Researcher: Which surface does this antibody Fv cover on its target, a polymerase nucleotidyl transferase domain-containing protein from unclassified Spirochaetota?

The target sequence is: MDKSIHQSLKDVFPFLKEKFGVSRIAVFGSTAKGAMMPDSDIDMVIEFEHPLGLEFYDLNRFLRNYLHRRVDILTPEGLKSIRSERIKRSIMESLIYV

The starting Fv is: VH: QVQLVQSGAEVKKPGASVKVSCKASGYNFTDDDMNWVRQATGQGLEWMGGMEVLFEFTGYAQKFQGRVTMTTNTAISTAYMELSSLRSEDTAVYYCVRLVHYETDKGVGSYLDPWGQGTLVTVSS VL: QSVLTQPPSASGTPGQRVTISCSGSSSNIGSSAVSWYQQLPGTAPKLLIYSNNKRPSGVPDRFSGSKSGTSASLAIGGLQSEDEADYYCAANDPSNPMANVFGGGTRLTVL

Modeller: It covers a mostly helical face and an adjoining loop. With each chain numbered sequentially, heavy-chain Phe55 and Phe57 rest on a hydrophobic patch formed by target Val12, Phe15, Phe20, Phe62 and Tyr66. The third heavy-chain loop meets target Arg64, Asn65, His68, Arg69 and Arg70, while the light chain reaches Ser8, Tyr66 and His68. All structures and outcomes here come from prediction, not measurement.

Researcher: What comes of heavy-chain histidine in place of Thr30, glycine in place of Phe55 and methionine in place of Val108?

Modeller: The modelled interface deteriorates sharply against the starting design, our reference. Phe55 lies against target Phe20, Asp58 and Phe62, and Val108 against Arg64 and His68 through Arg70. Glycine may leave a gap and methionine may crowd its site, but the variant cannot be placed reliably.

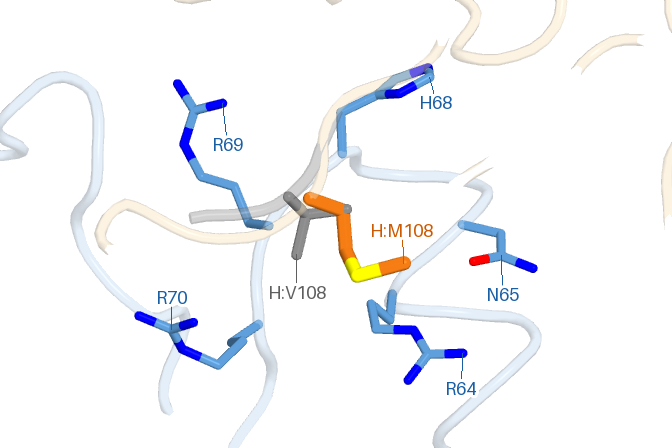
Methionine in place of heavy-chain Val108, overlaid on the reference pose near target Arg64 and His68, with the old side chain gray, the new orange and target residues blue. The close-ups each come from a single predicted structure, whose polar contacts are dashed; the text goes by what most predictions agree on, which may be fewer bonds.

Researcher: And heavy-chain valine in place of Phe55, lysine in place of Phe57 and tyrosine in place of His101?

Modeller: A large deterioration follows, with no dependable pose. In the reference, His101 touches target Asn65, and Phe57 nestles among Val12, Phe15, Phe62 and Tyr66. Burying lysine's charge there is plausibly costly.

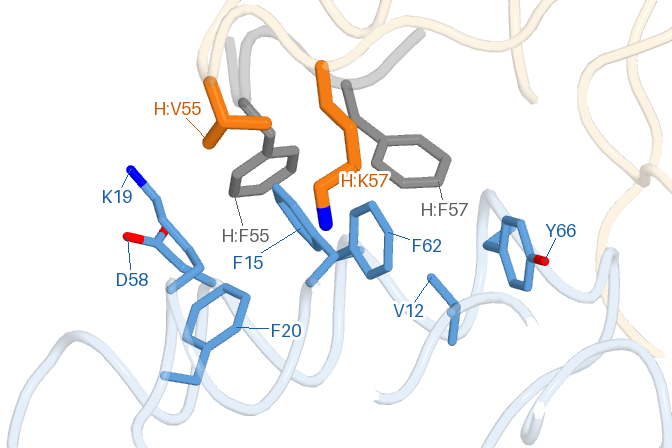
Valine and lysine in place of heavy-chain Phe55 and Phe57, overlaid on the reference pose near target Phe15, Phe20 and Phe62.

Researcher: What about alanine in place of heavy-chain Glu52, glutamine in place of heavy-chain Asp105 and histidine in place of light-chain Asn92?

Modeller: The modelled interface improves greatly, and this becomes the reference. His92 keeps asparagine's contact with target His68 and adds a hydrogen bond. Gln105 makes a backbone hydrogen bond to target Arg70, which aspartate only grazes. Ala52 gives up contact with target Phe62, but removing a charge beside that ring may help. Heavy-chain His101 and Ser110 also gain hydrogen bonds, to the target's Asn65 backbone and His68 respectively. No single mutation can take the credit.

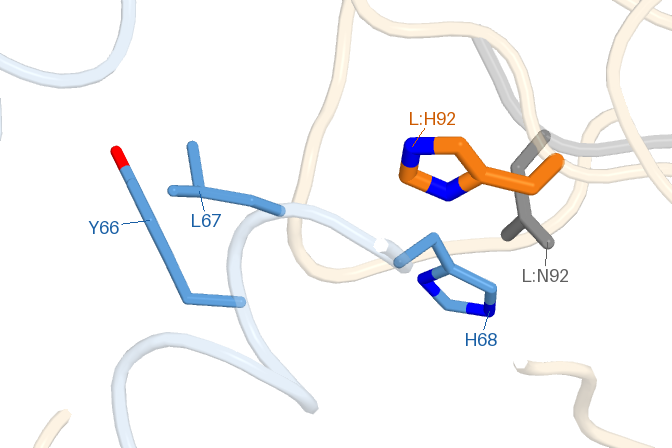
Histidine in place of light-chain Asn92, beside target Tyr66 and His68.

Researcher: Next, heavy-chain glutamate in place of Asp31, serine in place of Phe57 and tryptophan in place of Val108?

Modeller: The interface deteriorates severely, and the pose is uncertain. Asp31 has a backbone hydrogen bond to target Arg61 that glutamate could keep. Serine, though, probably underfills the hydrophobic patch, and tryptophan may be too bulky beside target His68.

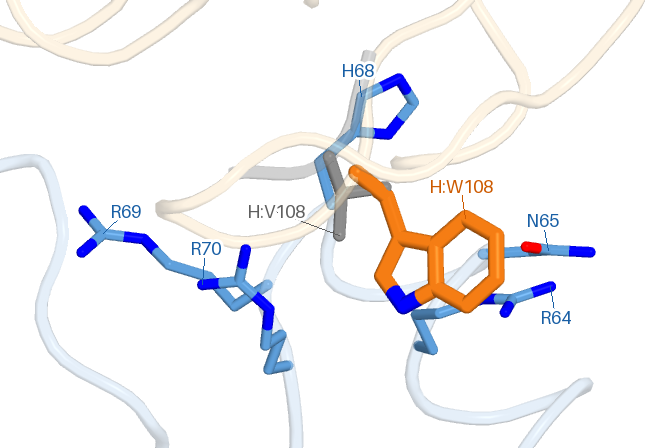
Tryptophan in place of heavy-chain Val108, overlaid on the reference pose near target Arg64, His68 and Arg70.

Researcher: Suppose heavy-chain glutamate in place of Asp31 comes with serine in place of Gly107 and valine in place of Ser110?

Modeller: The modelled interface is essentially unchanged, so the reference stays. Glu31 keeps the backbone bond and adds a salt bridge to target Arg61, while Val110 loses the hydrogen bond to His68. Position 107 still just brushes target Arg70. Gains and losses may cancel.

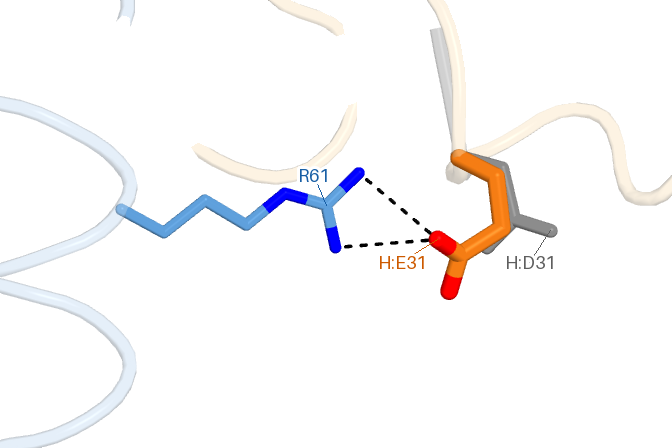
Glutamate in place of heavy-chain Asp31, beside target Arg61.

Researcher: How about heavy-chain asparagine in place of Leu54, serine in place of Phe55 and isoleucine in place of Phe57?

Modeller: This step brings a steep deterioration and no trustworthy pose. Leu54 only skims target Arg61, so stripping both aromatic rings from the hydrophobic patch seems the likelier cause.

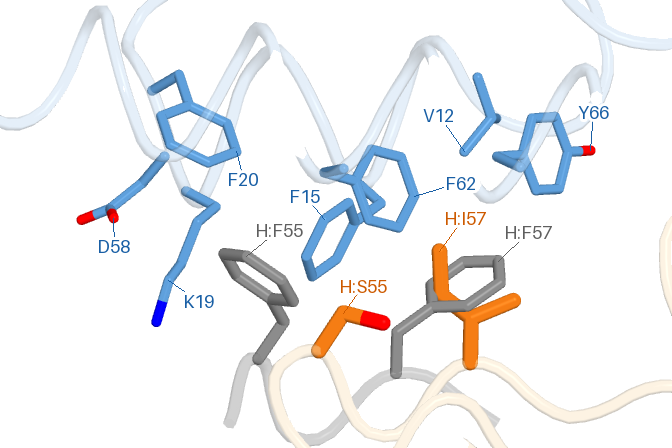
Serine and isoleucine in place of heavy-chain Phe55 and Phe57, with target Phe15, Phe20 and Phe62.

Researcher: And heavy-chain tryptophan in place of Leu54, isoleucine in place of Phe57 and glutamine in place of His101?

Modeller: The modelled interface deteriorates heavily, leaving the new contacts unknown. His101's bond to the target Asn65 backbone is at risk, and branched isoleucine may fit the target's aromatic patch less well than a flat ring.

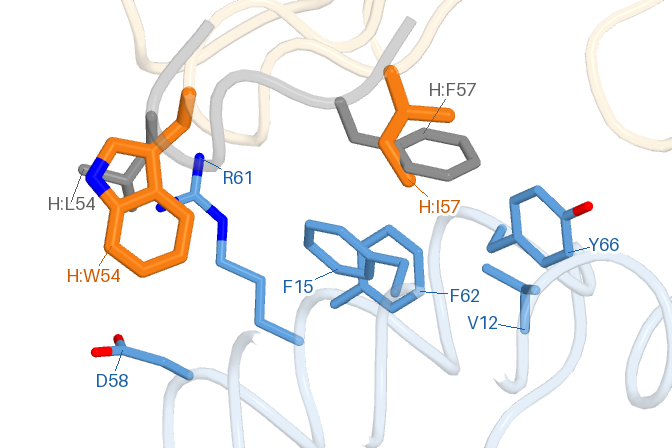
Tryptophan and isoleucine in place of heavy-chain Leu54 and Phe57, with target Arg61, Phe62 and Tyr66.

Researcher: What happens with aspartate in place of heavy-chain Glu103, tyrosine in place of heavy-chain Ser110 and methionine in place of light-chain Gly30?

Modeller: The interface holds about level, and the reference stands. The shorter Asp103 keeps the salt bridge to target Arg64 but loses that to Arg70. Tyr110 trades a hydrogen bond for packing against target His68, and Met30 loses glycine's faint touch on Pro38. These positions appear to have some latitude.

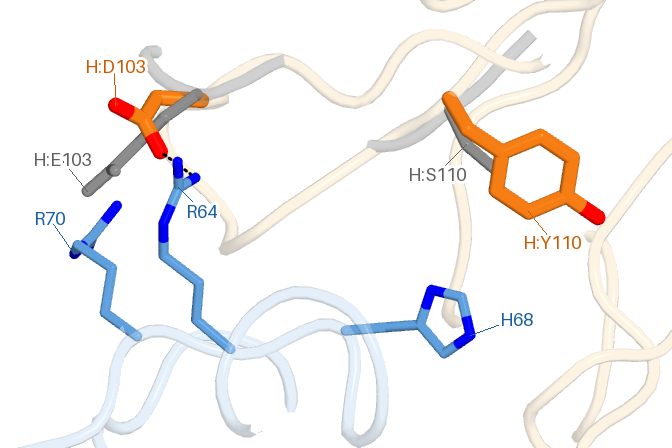
Aspartate and tyrosine in place of heavy-chain Glu103 and Ser110, with target Arg64, His68 and Arg70.

Researcher: What of heavy-chain valine in place of Phe55, glycine in place of Glu56 and proline in place of Thr58?

Modeller: The modelled interface improves, and all three join the reference. Val55 keeps target Phe20 and Phe62 and exchanges Asp58 for Phe15. Gly56 now grazes Phe15, while position 58 still has no steady contact. Heavy-chain Ala52 settles against target Phe62, and Leu54 against Asp58 and Arg61, although Glu103 loses its salt bridge to target Arg70. Glycine and proline may reshape the loop for a closer fit.

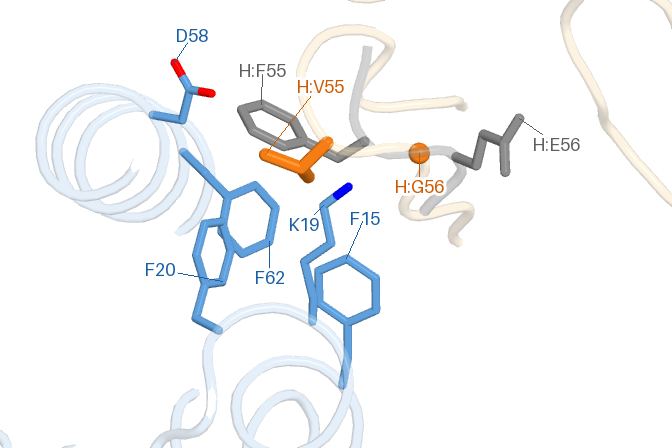
Valine and glycine in place of heavy-chain Phe55 and Glu56, with target Phe15, Phe20 and Phe62.

Researcher: Then heavy-chain methionine in place of Phe57, phenylalanine in place of His101 and glutamate in place of Ser110?

Modeller: The interface deteriorates greatly, and the Fv shifts. Met57 leaves the hydrophobic patch for target Phe56, Phe101 moves from Asn65 and His68 to Arg64, and Glu110 swaps His68 for a salt bridge with Arg61. The new contacts apparently cannot replace the old fit.

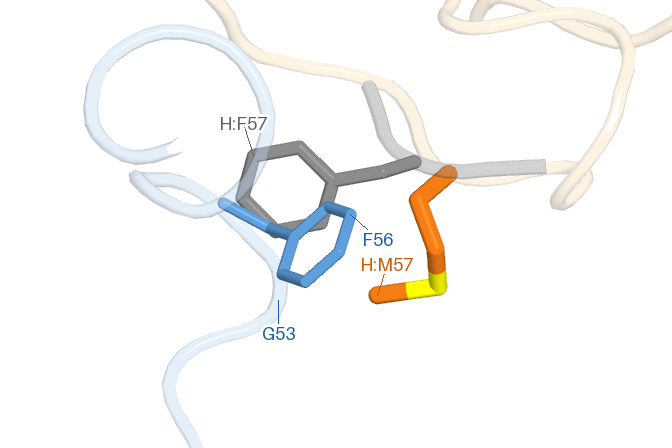
Methionine in place of heavy-chain Phe57 near target Gly53 and Phe56, with the reference overlaid on the new pose.

Researcher: And threonine in place of heavy-chain Val55, leucine in place of heavy-chain Phe57 and aspartate in place of light-chain Pro97?

Modeller: The deterioration is large, with no settled pose. All three original residues touch target aromatic rings, Tyr66 in Pro97's case. Added polarity and the missing phenyl ring could each contribute.

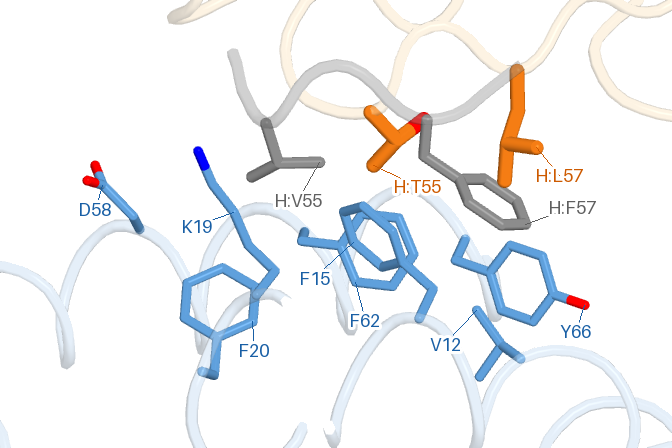
Threonine and leucine in place of heavy-chain Val55 and Phe57, with target Phe15, Phe62 and Tyr66.

Researcher: What about proline in place of heavy-chain Phe57, aspartate in place of heavy-chain Ser110 and serine in place of light-chain Pro94?

Modeller: The modelled interface deteriorates sharply. Pro57 still reaches target Val12 and Phe15 but loses Phe62 and Tyr66. Asp110 preserves the bond to target His68, and Ser94 turns a glancing contact with Ser4 into a backbone hydrogen bond, so suspicion falls mainly on position 57.

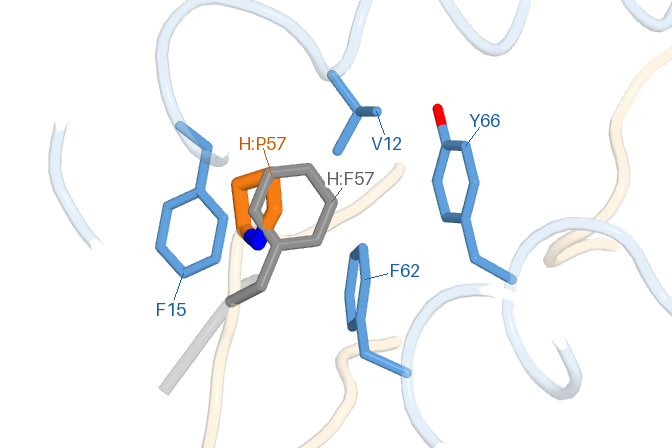
Proline in place of heavy-chain Phe57, with target Val12, Phe15, Phe62 and Tyr66.

Researcher: How do heavy-chain glutamine in place of Phe57, glycine in place of Lys106 and leucine in place of Val108 fare?

Modeller: The interface deteriorates severely, and no reliable pose emerges. Lys106 hardly meets target Pro38 and Asp39, so a polar amide in the hydrophobic patch, or extra bulk beside target His68, seems more likely responsible.

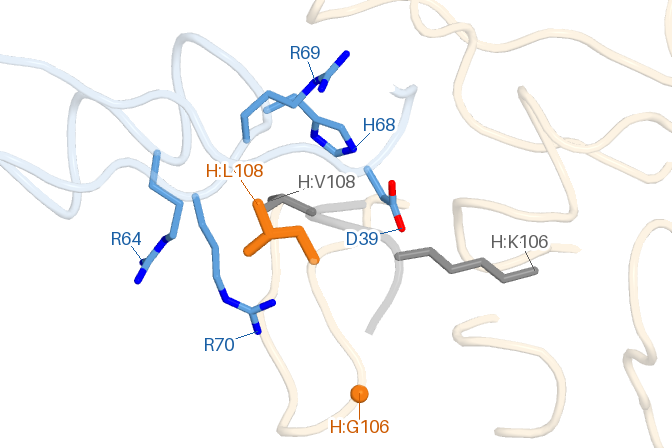
Glycine and leucine in place of heavy-chain Lys106 and Val108, with target Asp39, Arg64 and His68.

Researcher: And heavy-chain isoleucine in place of Asp32, leucine in place of Val108 and glycine in place of Ser110?

Modeller: The modelled interface deteriorates, though less drastically. Leu108 keeps valine's partners and adds a backbone hydrogen bond with target His68, but Gly110 loses His68 and Ile32 loses a faint contact with Arg61. Heavy-chain Thr104 and Gln105 lose their backbone bonds to target Arg70, even as Glu103 regains its salt bridge there. The loop may be displaced.

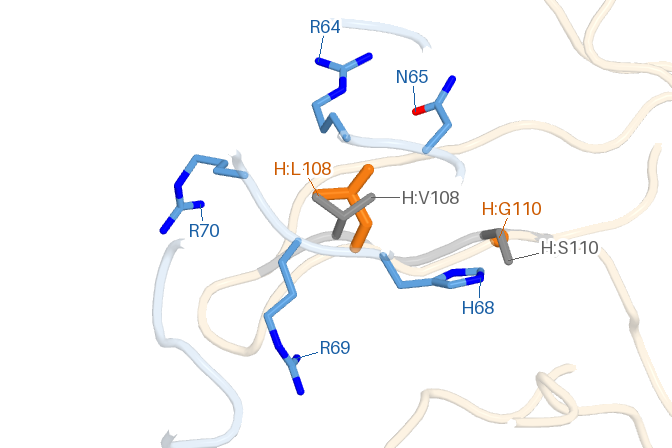
Leucine and glycine in place of heavy-chain Val108 and Ser110, with target Arg64, His68 and Arg70.

Researcher: What follows from valine in place of heavy-chain Leu54, asparagine in place of heavy-chain Ser110 and glutamate in place of light-chain Pro97?

Modeller: There is no appreciable change, and the reference is kept. Val54 retains target Asp58 and Arg61, while Asn110 loses His68. Glu97 keeps proline's contact with target Tyr66 and gains hydrogen bonds to Ser8, Tyr66 and His68, but approaches the like-charged Asp11, which may offset the gain.

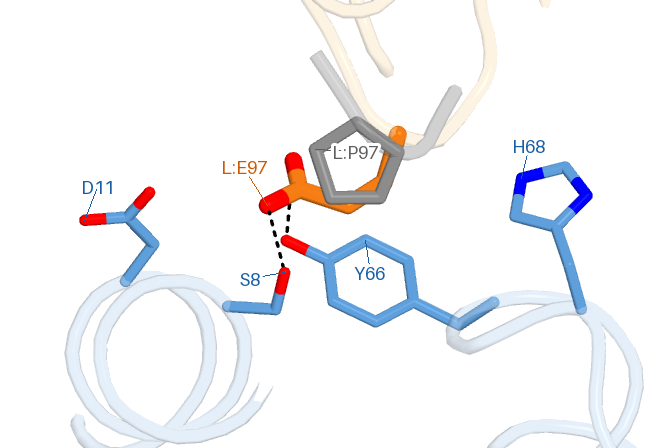
Glutamate in place of light-chain Pro97, with target Ser8, Asp11, Tyr66 and His68.

Researcher: And heavy-chain tryptophan in place of Asp32, asparagine in place of Leu54 and glutamate in place of Gln105?

Modeller: In this step the modelled interface deteriorates. Asn54 largely loses leucine's packing against target Asp58 and Arg61, and Glu105 loses the backbone bond to Arg70 despite its complementary charge. Either loss could matter. Trp32, like aspartate, only skims target Arg61.

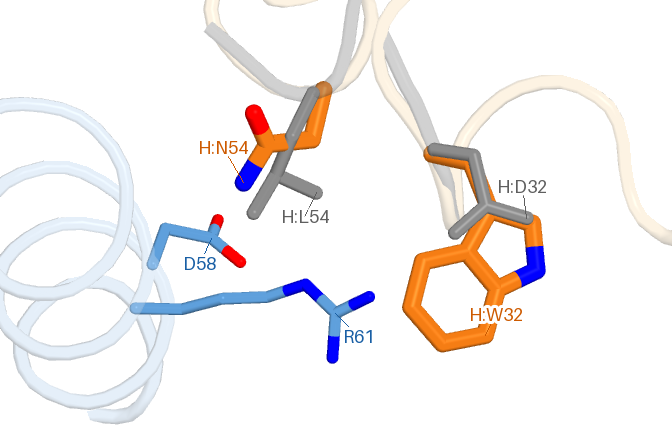
Tryptophan and asparagine in place of heavy-chain Asp32 and Leu54, with target Asp58 and Arg61.

Researcher: Which design is best overall?

Modeller: The reference carrying heavy-chain Ala52, Val55, Gly56, Pro58 and Gln105 with light-chain His92. Its interface is confidently predicted and greatly improved over the start.

Its sequence is: VH: QVQLVQSGAEVKKPGASVKVSCKASGYNFTDDDMNWVRQATGQGLEWMGGMAVLVGFPGYAQKFQGRVTMTTNTAISTAYMELSSLRSEDTAVYYCVRLVHYETQKGVGSYLDPWGQGTLVTVSS VL: QSVLTQPPSASGTPGQRVTISCSGSSSNIGSSAVSWYQQLPGTAPKLLIYSNNKRPSGVPDRFSGSKSGTSASLAIGGLQSEDEADYYCAAHDPSNPMANVFGGGTRLTVL

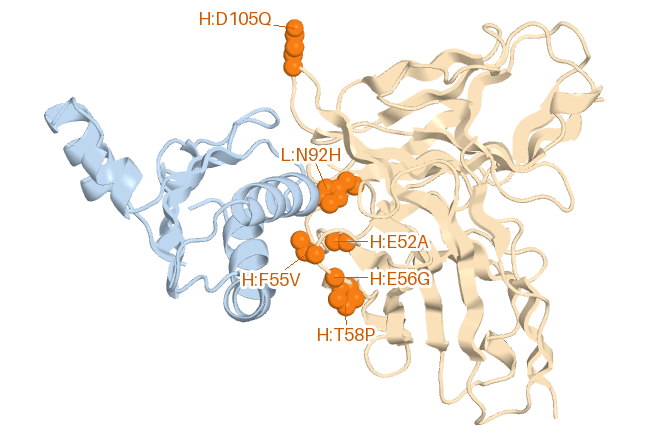
The whole final complex, with the target pale blue, the Fv pale orange and side chains that differ from the start as orange spheres.

Researcher: So what does this target want from a binder?

Modeller: The predictions favor phenylalanine at heavy-chain 57, spanning target Val12, Phe15, Phe62 and Tyr66. Every replacement accompanies a large deterioration, though none occurs alone. Nearby they favor nonpolar heavy-chain residues: alanine at 52, leucine or valine at 54, and valine at 55 together with Gly56 and Pro58.

Along the target's Arg64 to Arg70 stretch, they favor compact heavy-chain Val108, an acid at 103 facing Arg64, and backbone bonds from 104 and 105 to Arg70. Heavy-chain His101 and light-chain His92 supply hydrogen bonds to target Asn65 and His68, while heavy-chain 110 tolerates several side chains.

They argue against losing the Phe57 ring, enlarging Val108 or making heavy-chain 54 and 55 polar. Adding acids merely because the target is rich in arginine brings no predicted improvement in these combinations.